Side-chain swaps in a minibinder against a PemK-like protein

The target is a PemK-like protein with this sequence: MVYLIHENKKCNWGKLRDVKMNGYTNKERKENDNRKRKEYVYGKYQNPQVWGIYFADLPKIEGSHILHGKRPVIVYSNNICNNTSTEINVYPITKKLRNWIPTHVTIYPNTSNGLKMVSQVYLEQGRTIPKNNLLEYWGRISDLSLMLKIGHGILIQNGMLSYMNAMAS

The starting minibinder is: SPLTKKEKLEALLKRLERDRELFQNFMQSVDEDIEKSNDEEKEEHQKMAEELKELAKEVFQTLKEMIEEKIKKA

Structure prediction before any mutation:
Amino acid sequence: MVYLIHENKKCNWGKLRDVKMNGYTNKERKENDNRKRKEYVYGKYQNPQVWGIYFADLPKIEGSHILHGKRPVIVYSNNICNNTSTEINVYPITKKLRNWIPTHVTIYPNTSNGLKMVSQVYLEQGRTIPKNNLLEYWGRISDLSLMLKIGHGILIQNGMLSYMNAMAS
Amino acid sequence: SPLTKKEKLEALLKRLERDRELFQNFMQSVDEDIEKSNDEEKEEHQKMAEELKELAKEVFQTLKEMIEEKIKKA
């Protein structure tokens, strides 16, 4: 508990990698190994923004009905994490409107967010993805009332449903 | 190897702290946007944000106490 708070107060969902080890040298023989990985880490979006809406590729999970494939997402990890990690936290956005579920928050398209049609964010389906899975920037959420409604939905999902079920087992 | 009941509860407590910090950081980004907003609705949004943060404090504190009590009895 304590070292998680002390070690990484800036980013609490992923471990920050140490930037450098002094004295670490690039060996020429290792250069043929997998140097492409170093270059491959540089995806199109290296500093995605919280509240940003991006078109993204969400991997399918076998046996699951969660949203997947290429679709808009909202970035909800903070910008310190977004800048320093290879991974980010997102919520999927879909045109499937299911208004009876409190963790499905409706978003109306506007010039700021870049959505084309009325959509919902599914707050129970948050997940971590590589930054490299972001394909296109569409815009951002700028409506403060919507931000607060999303915050309320996150609290319902994480503060009530998830933990009450976990403690019952 | 499977975790004991106590170990599962301790892992749940660590997850709770992580989720609390994530929510706190999320609300900090909301507060920053409210501070930059149009003055006409700024005070209303500030009130709503403070109420949500107070509710979150109550929820996370209650869950923490419930988990800690279960750990004592495990």
């Amino acid at each position: 508990m304590v070292y998680l708070i002390h070690e990484n107060k800036k980013c609490n969902w992923g471990k920050l990698r140490d930037v450098k080890m002094n004295g670490y040298t690039n060996k020429e023989r290792k250069e043929n190994d997998n140097r492409k990985r170093k270059e491959y880490v540089y995806g199109k979006y290296q500093n995605p923004q919280v509240w940003g809406i991006y078109f993204a590729d969400l991997p399918k999970i076998e046996g699951s009905h969660i949203l997947h494939g290429k679709r808009p997402v909202i970035v909800y990890s903070n910008n310190i994490c977004n800048n320093t990690s290879t991974e980010i936290n997102v919520y999927p956005i879909t045109k499937k409107l299911r208004n009876w579920i409190p963790t499905h928050v409706t978003i109306y398209p506007n010039t700021s967010n870049g959505l084309k049609m009325v959509s919902q964010v599914y707050l129970e389906q948050g997940r971590t993805i590589p930054k490299n899975n972001l394909l296109e920037y569409w815009g951002r959420i700028s409506d403060l009332s919507l931000m607060l409604k999303i915050g309320h939905g996150i609290l319902i999902q994480n503060g009530m449903l998830s933990y009450m079920n976990a403690m019952a087992s | 190897s499977p975790l004991t009941k106590k170990e599962k509860l301790e892992a749940l407590l660590k997850r709770l702290e992580r989720d609390r910090e994530l929510f706190q950081n999320f609300m900090q980004s909301v507060d920053e946007d409210i501070e930059k907003s149009n003055d006409e609705e700024k005070e209303e949004h500030q009130k709503m944000a403070e109420e949500l943060k107070e509710l979150a404090k109550e929820v996370f504190q209650t869950l923490k106490e419930m988990i800690e009590e279960k750990i004592k009895k495990a």

Nothing here rests on a measurement; every structure and every effect on binding is predicted.

The first mutant makes two swaps in binder helix 1, S29T and D33A. S29 hydrogen-bonds to target W51, while D33 forms a salt bridge with target R140 and rests against M147. The variant is predicted to bind far better than the starting design. T29 keeps the hydrogen bond and also meets target V50 and N78, A33 retains only the M147 contact, and binder F60 now reaches target G159. Threonine's extra methyl may fill a gap, and alanine may suit a methionine neighbour better than a charge does, but their contributions cannot be separated. This mutant becomes the baseline, the best design so far, on which further swaps are made.

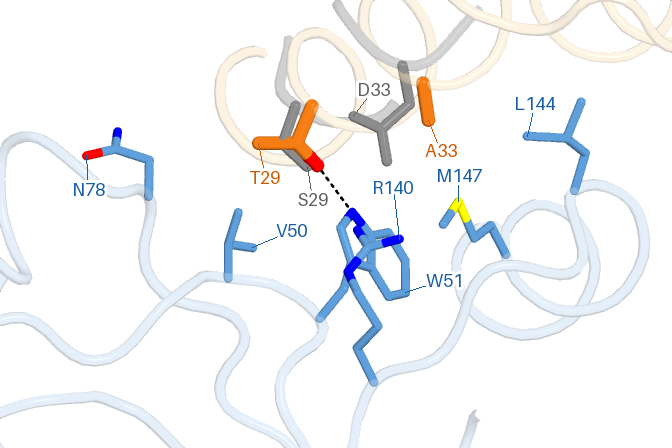
S29T and D33A near target V50, W51, N78, R140 and M147, with old side chains gray, new ones orange and target residues blue. Dashes in these pictures mark polar contacts in a single prediction; the text goes by what most predictions agree on, which may be fewer bonds.

Next come M27R and A33F in helix 1. M27 has no lasting contact with the target, and A33 lies against target M147. In the model, it seems that this variant binds far less strongly than the baseline. It cannot be placed reliably on the target, so there are no new contacts to read. A phenyl ring may be too large for position 33, although the new arginine could also be responsible. Both swaps are dropped.

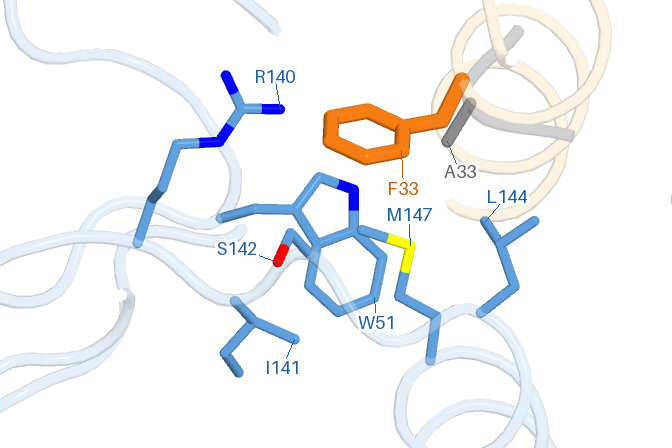
A33F with target W51, R140, L144 and M147.

R15Q and N25D also fall in helix 1. R15 lies against target Y163 and hydrogen-bonds to it, including through the backbone, while N25 touches target W13. The model's output for the pair is improved binding. Q15 keeps only the backbone hydrogen bond, and D25 just grazes target N12 and W13. These sparser contacts do not explain the gain. Both swaps join the baseline.

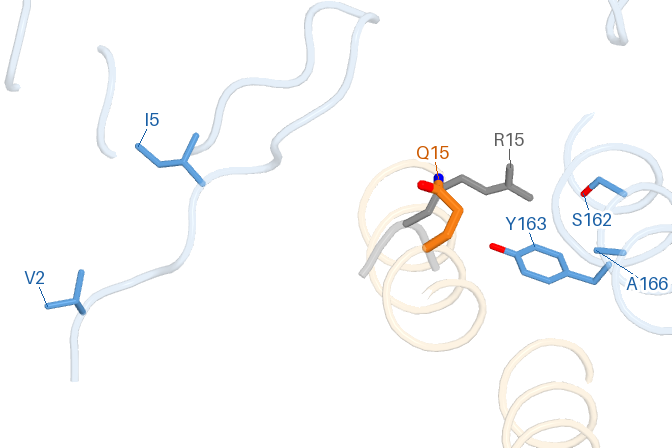
R15Q with target V2, I5, S162, Y163 and A166.

The next mutant combines R18V and L22Q in helix 1 with H45Y in helix 2. R18 rests on target H6, L22 brushes target N12, and H45 touches target L144 while hydrogen-bonding to S145. Once these swaps are introduced, the design becomes a tighter binder in the prediction. Neither V18 nor Q22 stays in touch with the target, and Y45 lies across target L144 and S145 without the hydrogen bond. The larger ring may cover this part of the target helix better, but any of the swaps could contribute. All three are carried forward.

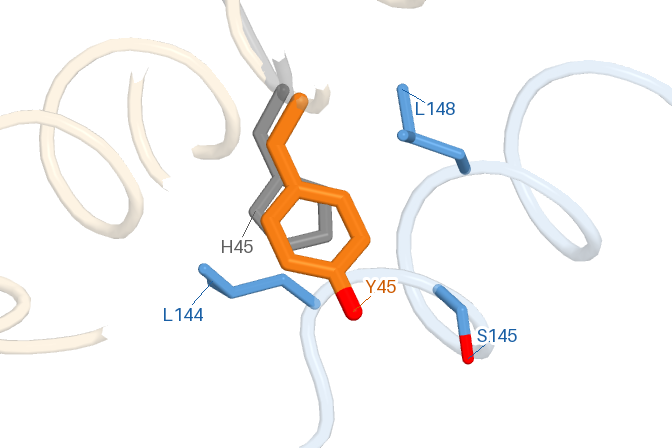
H45Y with target L144, S145 and L148.

A11L enlarges a helix 1 residue that makes no regular contact with the target. As far as predicted binding goes, the swap is neutral. L11 finds no partner either, so its extra hydrophobic surface presumably goes unused. The baseline keeps alanine.

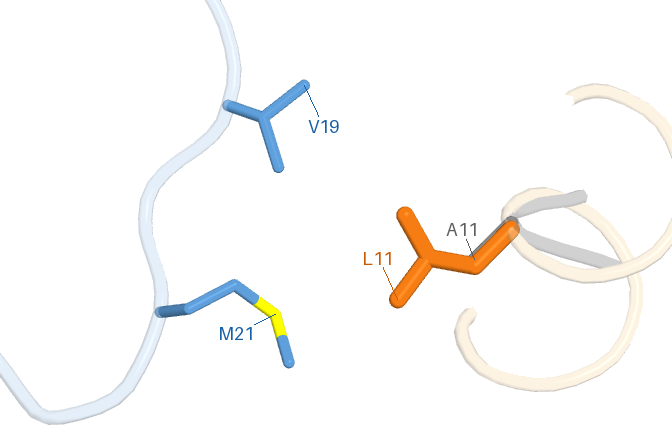
A11L with target V19 and M21, the old binder overlaid on the new pose.

E21D shortens an acidic side chain in helix 1 that only skims target K10. The variant is predicted to bind about as well as the baseline. D21 loses that faint contact, which suggests it was worth little despite the opposite charges. E21 stays.

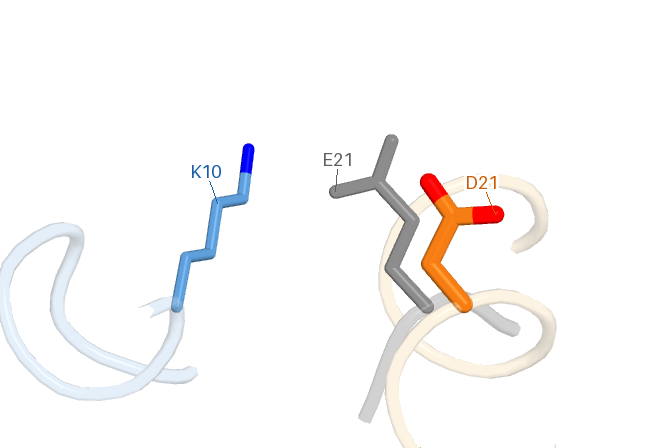
E21D beside target K10.

R20K in helix 1 is paired with Y45L in helix 2. R20 has no settled target partner, whereas Y45 covers target L144 and S145. From the prediction, it seems that this variant binds much less strongly than the baseline, and no trustworthy arrangement of the complex emerges. Since R20K preserves the charge at a position without contacts, losing the ring at 45 is the likelier cause, though it is not tested alone. Neither swap is kept.

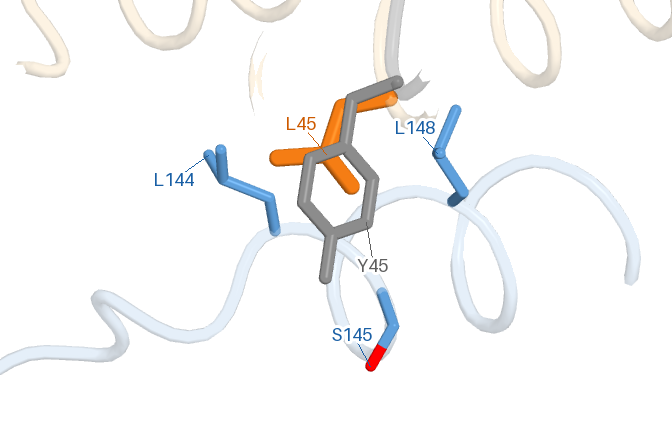
Y45L with target L144, S145 and L148, the variant overlaid on the earlier design's pose.

V30I adds a carbon to a helix 1 residue nestled against target W51, M147 and L148. The model reports essentially unaltered binding. I30 touches the same residues, so this hydrophobic patch appears to accept either branched side chain without rewarding the larger one. The baseline retains valine.

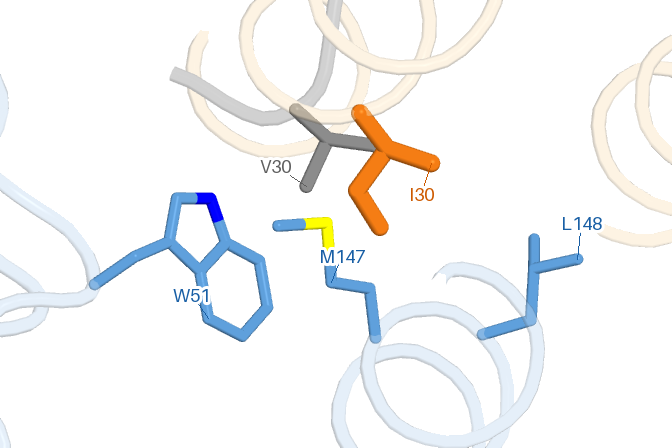
V30I with target W51, M147 and L148.

L16V trims a helix 1 residue that leans on target Y163 and shares a backbone hydrogen bond with it. Once L16V is introduced, the design is expected to bind more tightly. V16 keeps both interactions, while in helix 2 binder I67 gains contact with target Y163 and binder M66 leaves target M167. The smaller side chain may let the tyrosine settle more snugly between the binder's helices. This lone swap earns the credit and enters the baseline.

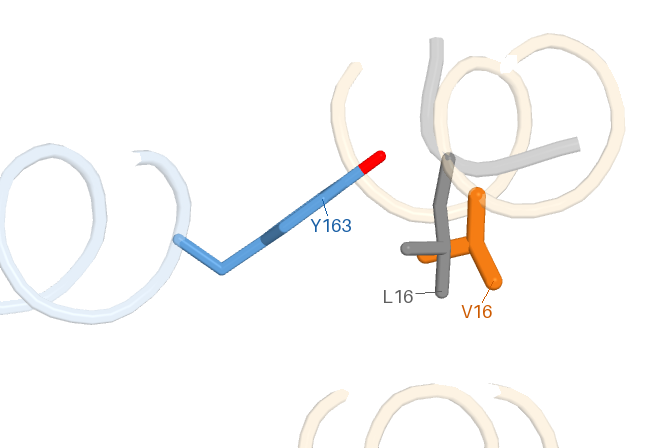
L16V beside target Y163.

V30I returns, now with L52V in helix 2. In the current baseline V30 touches target W51 and L148, and L52 lies over target G151 and H152. As far as computed binding goes, the pair is neutral. I30 adds target M147, but V52 loses leucine's partners and merely brushes target L155. Binder F26 also loses target G151, and binder T29 loses target N78. Gains and losses may cancel, or all may be small. The baseline is unchanged.

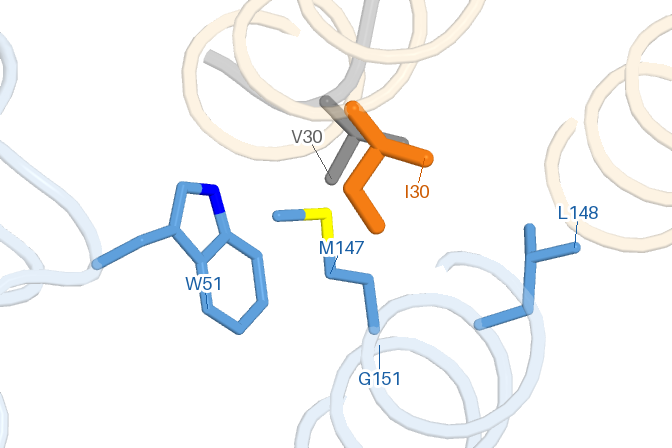
V30I with target W51, M147, L148 and G151.

Q15N and V59T alter one residue in each helix. Q15 has a backbone hydrogen bond with target Y163, and V59, in helix 2, sits against target L155 and G159. The variant and the baseline are predicted to bind about equally. N15 keeps the bond and also rests against the tyrosine, while T59 preserves valine's contacts. Threonine has nearly the shape of valine, which probably explains why it is tolerated. Neither swap is adopted.

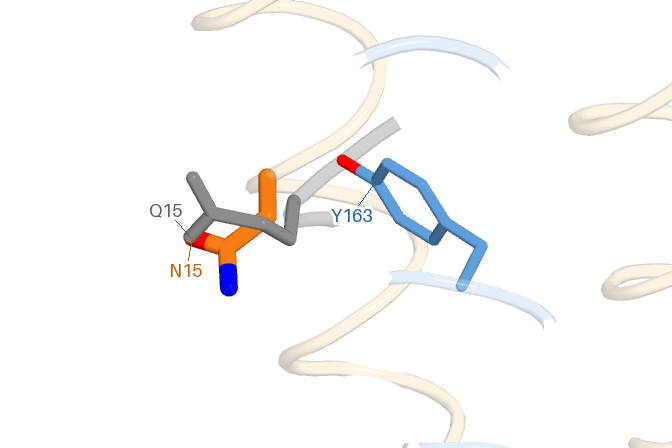
Q15N beside target Y163.

P2K changes a binder loop residue with no stable target contact, and the accompanying V16L restores leucine where valine touches and hydrogen-bonds to target Y163. It seems from the model that this variant binds less strongly than the baseline. K2 remains unengaged, and the leucine keeps both interactions with Y163. Binder Q15, Q22 and M66 pick up target L16, W13 and M167 respectively, while binder F26 and T29 lose target Y76 and N78. The result agrees with the earlier preference for valine at 16, although P2K may play a part. Both swaps are discarded.

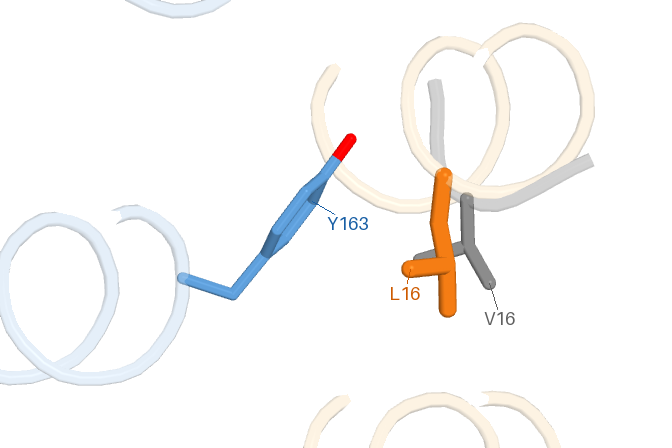
V16L beside target Y163, the old binder overlaid on the new pose.

Another mutant joins E21D in helix 1 to L52A and L55F in helix 2. E21 now has no consistent target contact, L52 covers target G151 and H152, and L55 meets target L155. The model's output is severely impaired binding. D21 grazes target K9, A52 no longer reaches the target, F55 still meets L155, and binder F60 loses target G159. E21D was neutral alone, which points toward helix 2. Alanine may leave a gap at 52 that valine could still partly fill, or phenylalanine may crowd position 55. None of the swaps is retained.

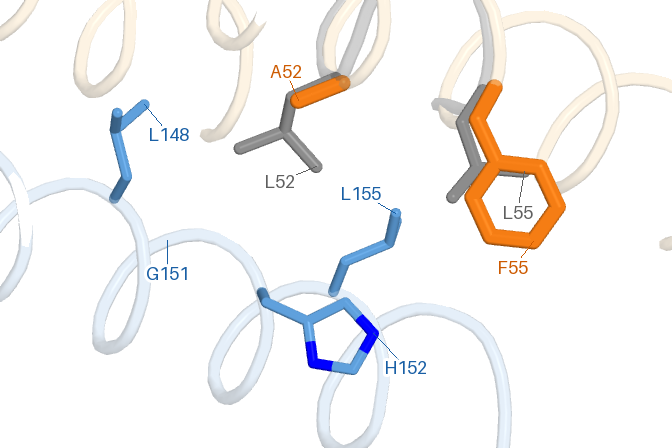
L52A and L55F with target L148, G151, H152 and L155.

D19T and D25V remove two negative charges from helix 1. D19 lies against target Y163 and hydrogen-bonds to it, and D25 touches target K10. Once they are introduced, the design becomes a far weaker binder in the prediction. T19 instead meets target N158, and V25 meets target N78. Binder L12, Q15 and V16 lose their interactions with Y163, while binder L9, L12 and L63 find target S169, N165 and S162 respectively. The aspartate at 19 plausibly helps hold the tyrosine in place, although D25V may share the blame. The baseline keeps both aspartates.

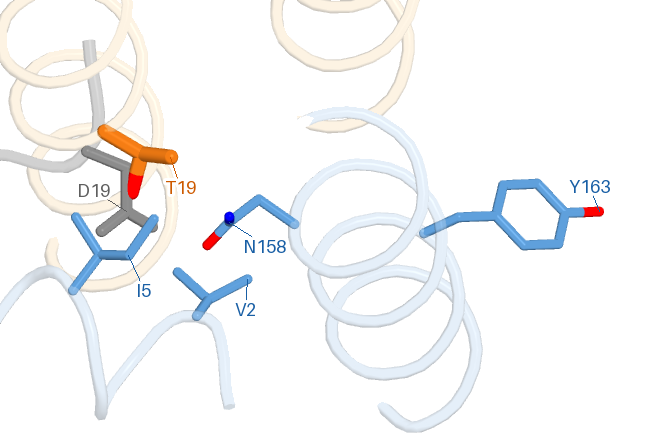
D19T with target V2, I5, N158 and Y163.

I34Y and L63F put an aromatic ring in each helix. I34, in helix 1, touches target L144, and L63 rests on target G159 and Y163. As far as modelled binding goes, the pair is strongly detrimental. Y34 still touches L144, while F63 keeps leucine's partners and adds target M160, M164 and M167. Binder F60 and M66 gain contacts too, but the backbone hydrogen bonds from binder Q15 and V16 to target Y163 disappear, and binder F26 loses target Y76. The ring at 63 may push Y163 out of position, a cost that extra contacts would not repay, though I34Y is not ruled out. Both swaps are set aside.

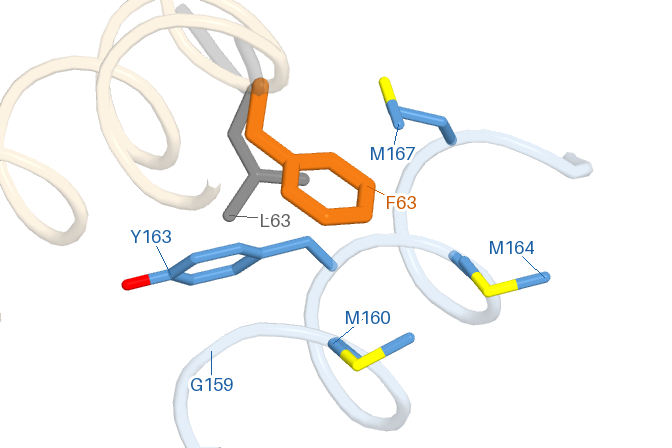
L63F with target G159, M160, Y163, M164 and M167.

L12S and F23H make helix 1 more polar. L12 lies against target Y163 and A166, and F23 covers target G151, I154 and L155. The variant is predicted to bind far worse than the baseline. S12 only skims target N165, while H23 hydrogen-bonds to the backbone of G151 and still touches I154 and L155. The binder shifts on the target, and its Q15, V16 and D19 all lose their hydrogen bonds to Y163. Probably one or both hydrophobic residues are needed to seat the helix, and the new hydrogen bond is no substitute. The baseline stands.

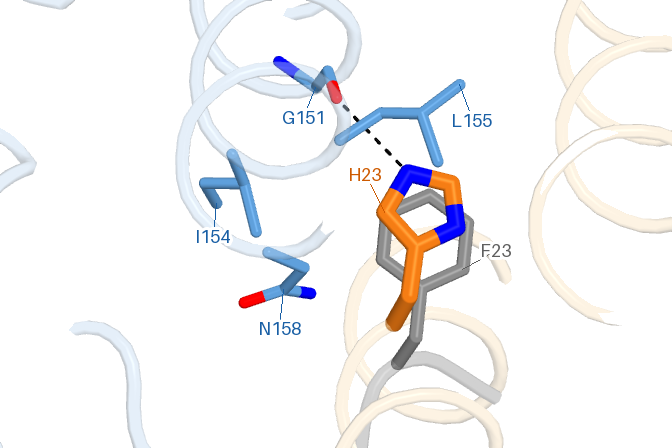
F23H with target G151, I154, L155 and N158.

The best design overall is the baseline reached with L16V. It carries R15Q, L16V, R18V, L22Q, N25D, S29T, D33A and H45Y, has a confidently modelled interface, and is predicted to bind far better than the start.

Its sequence is: SPLTKKEKLEALLKQVEVDREQFQDFMQTVDEAIEKSNDEEKEEYQKMAEELKELAKEVFQTLKEMIEEKIKKA

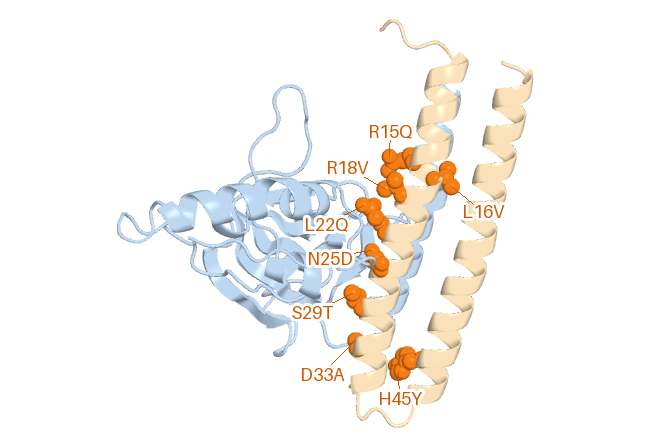
The whole final complex, with the target pale blue, the binder pale orange and the side chains that differ from the start as orange spheres.

The predictions favor a binder that lays a closely fitted hydrophobic face along the target's helical stretch from L144 to M167 and cradles target Y163. Binder L12, V16, L63 and I67 surround that tyrosine, with a hydrogen bond from D19 and backbone hydrogen bonds at 15 and 16. Valine is preferred to leucine at 16, and glutamine or asparagine serves at 15. Every mutant seen to lose those backbone bonds is predicted to bind far worse.

Along the rest of the face, the favored design sets binder F23 and F26 over target G151 and I154, with L52, L55, V59 and F60 covering the target from G151 to G159. Near target W51 and M147, the predictions favor threonine at 29 together with alanine at 33, and accept valine or isoleucine at 30. Beside target L144 and S145, they favor designs with tyrosine at 45.

The changes to avoid come from combined swaps, so each is a suspect rather than a proven cause: polar residues at binder 12 and 23, loss of the aspartates at 19 and 25, leucine at 45, alanine at 52, and bulky rings at 33, 34, 55 or 63. Lone swaps at the peripheral positions 11 and 21 make little predicted difference.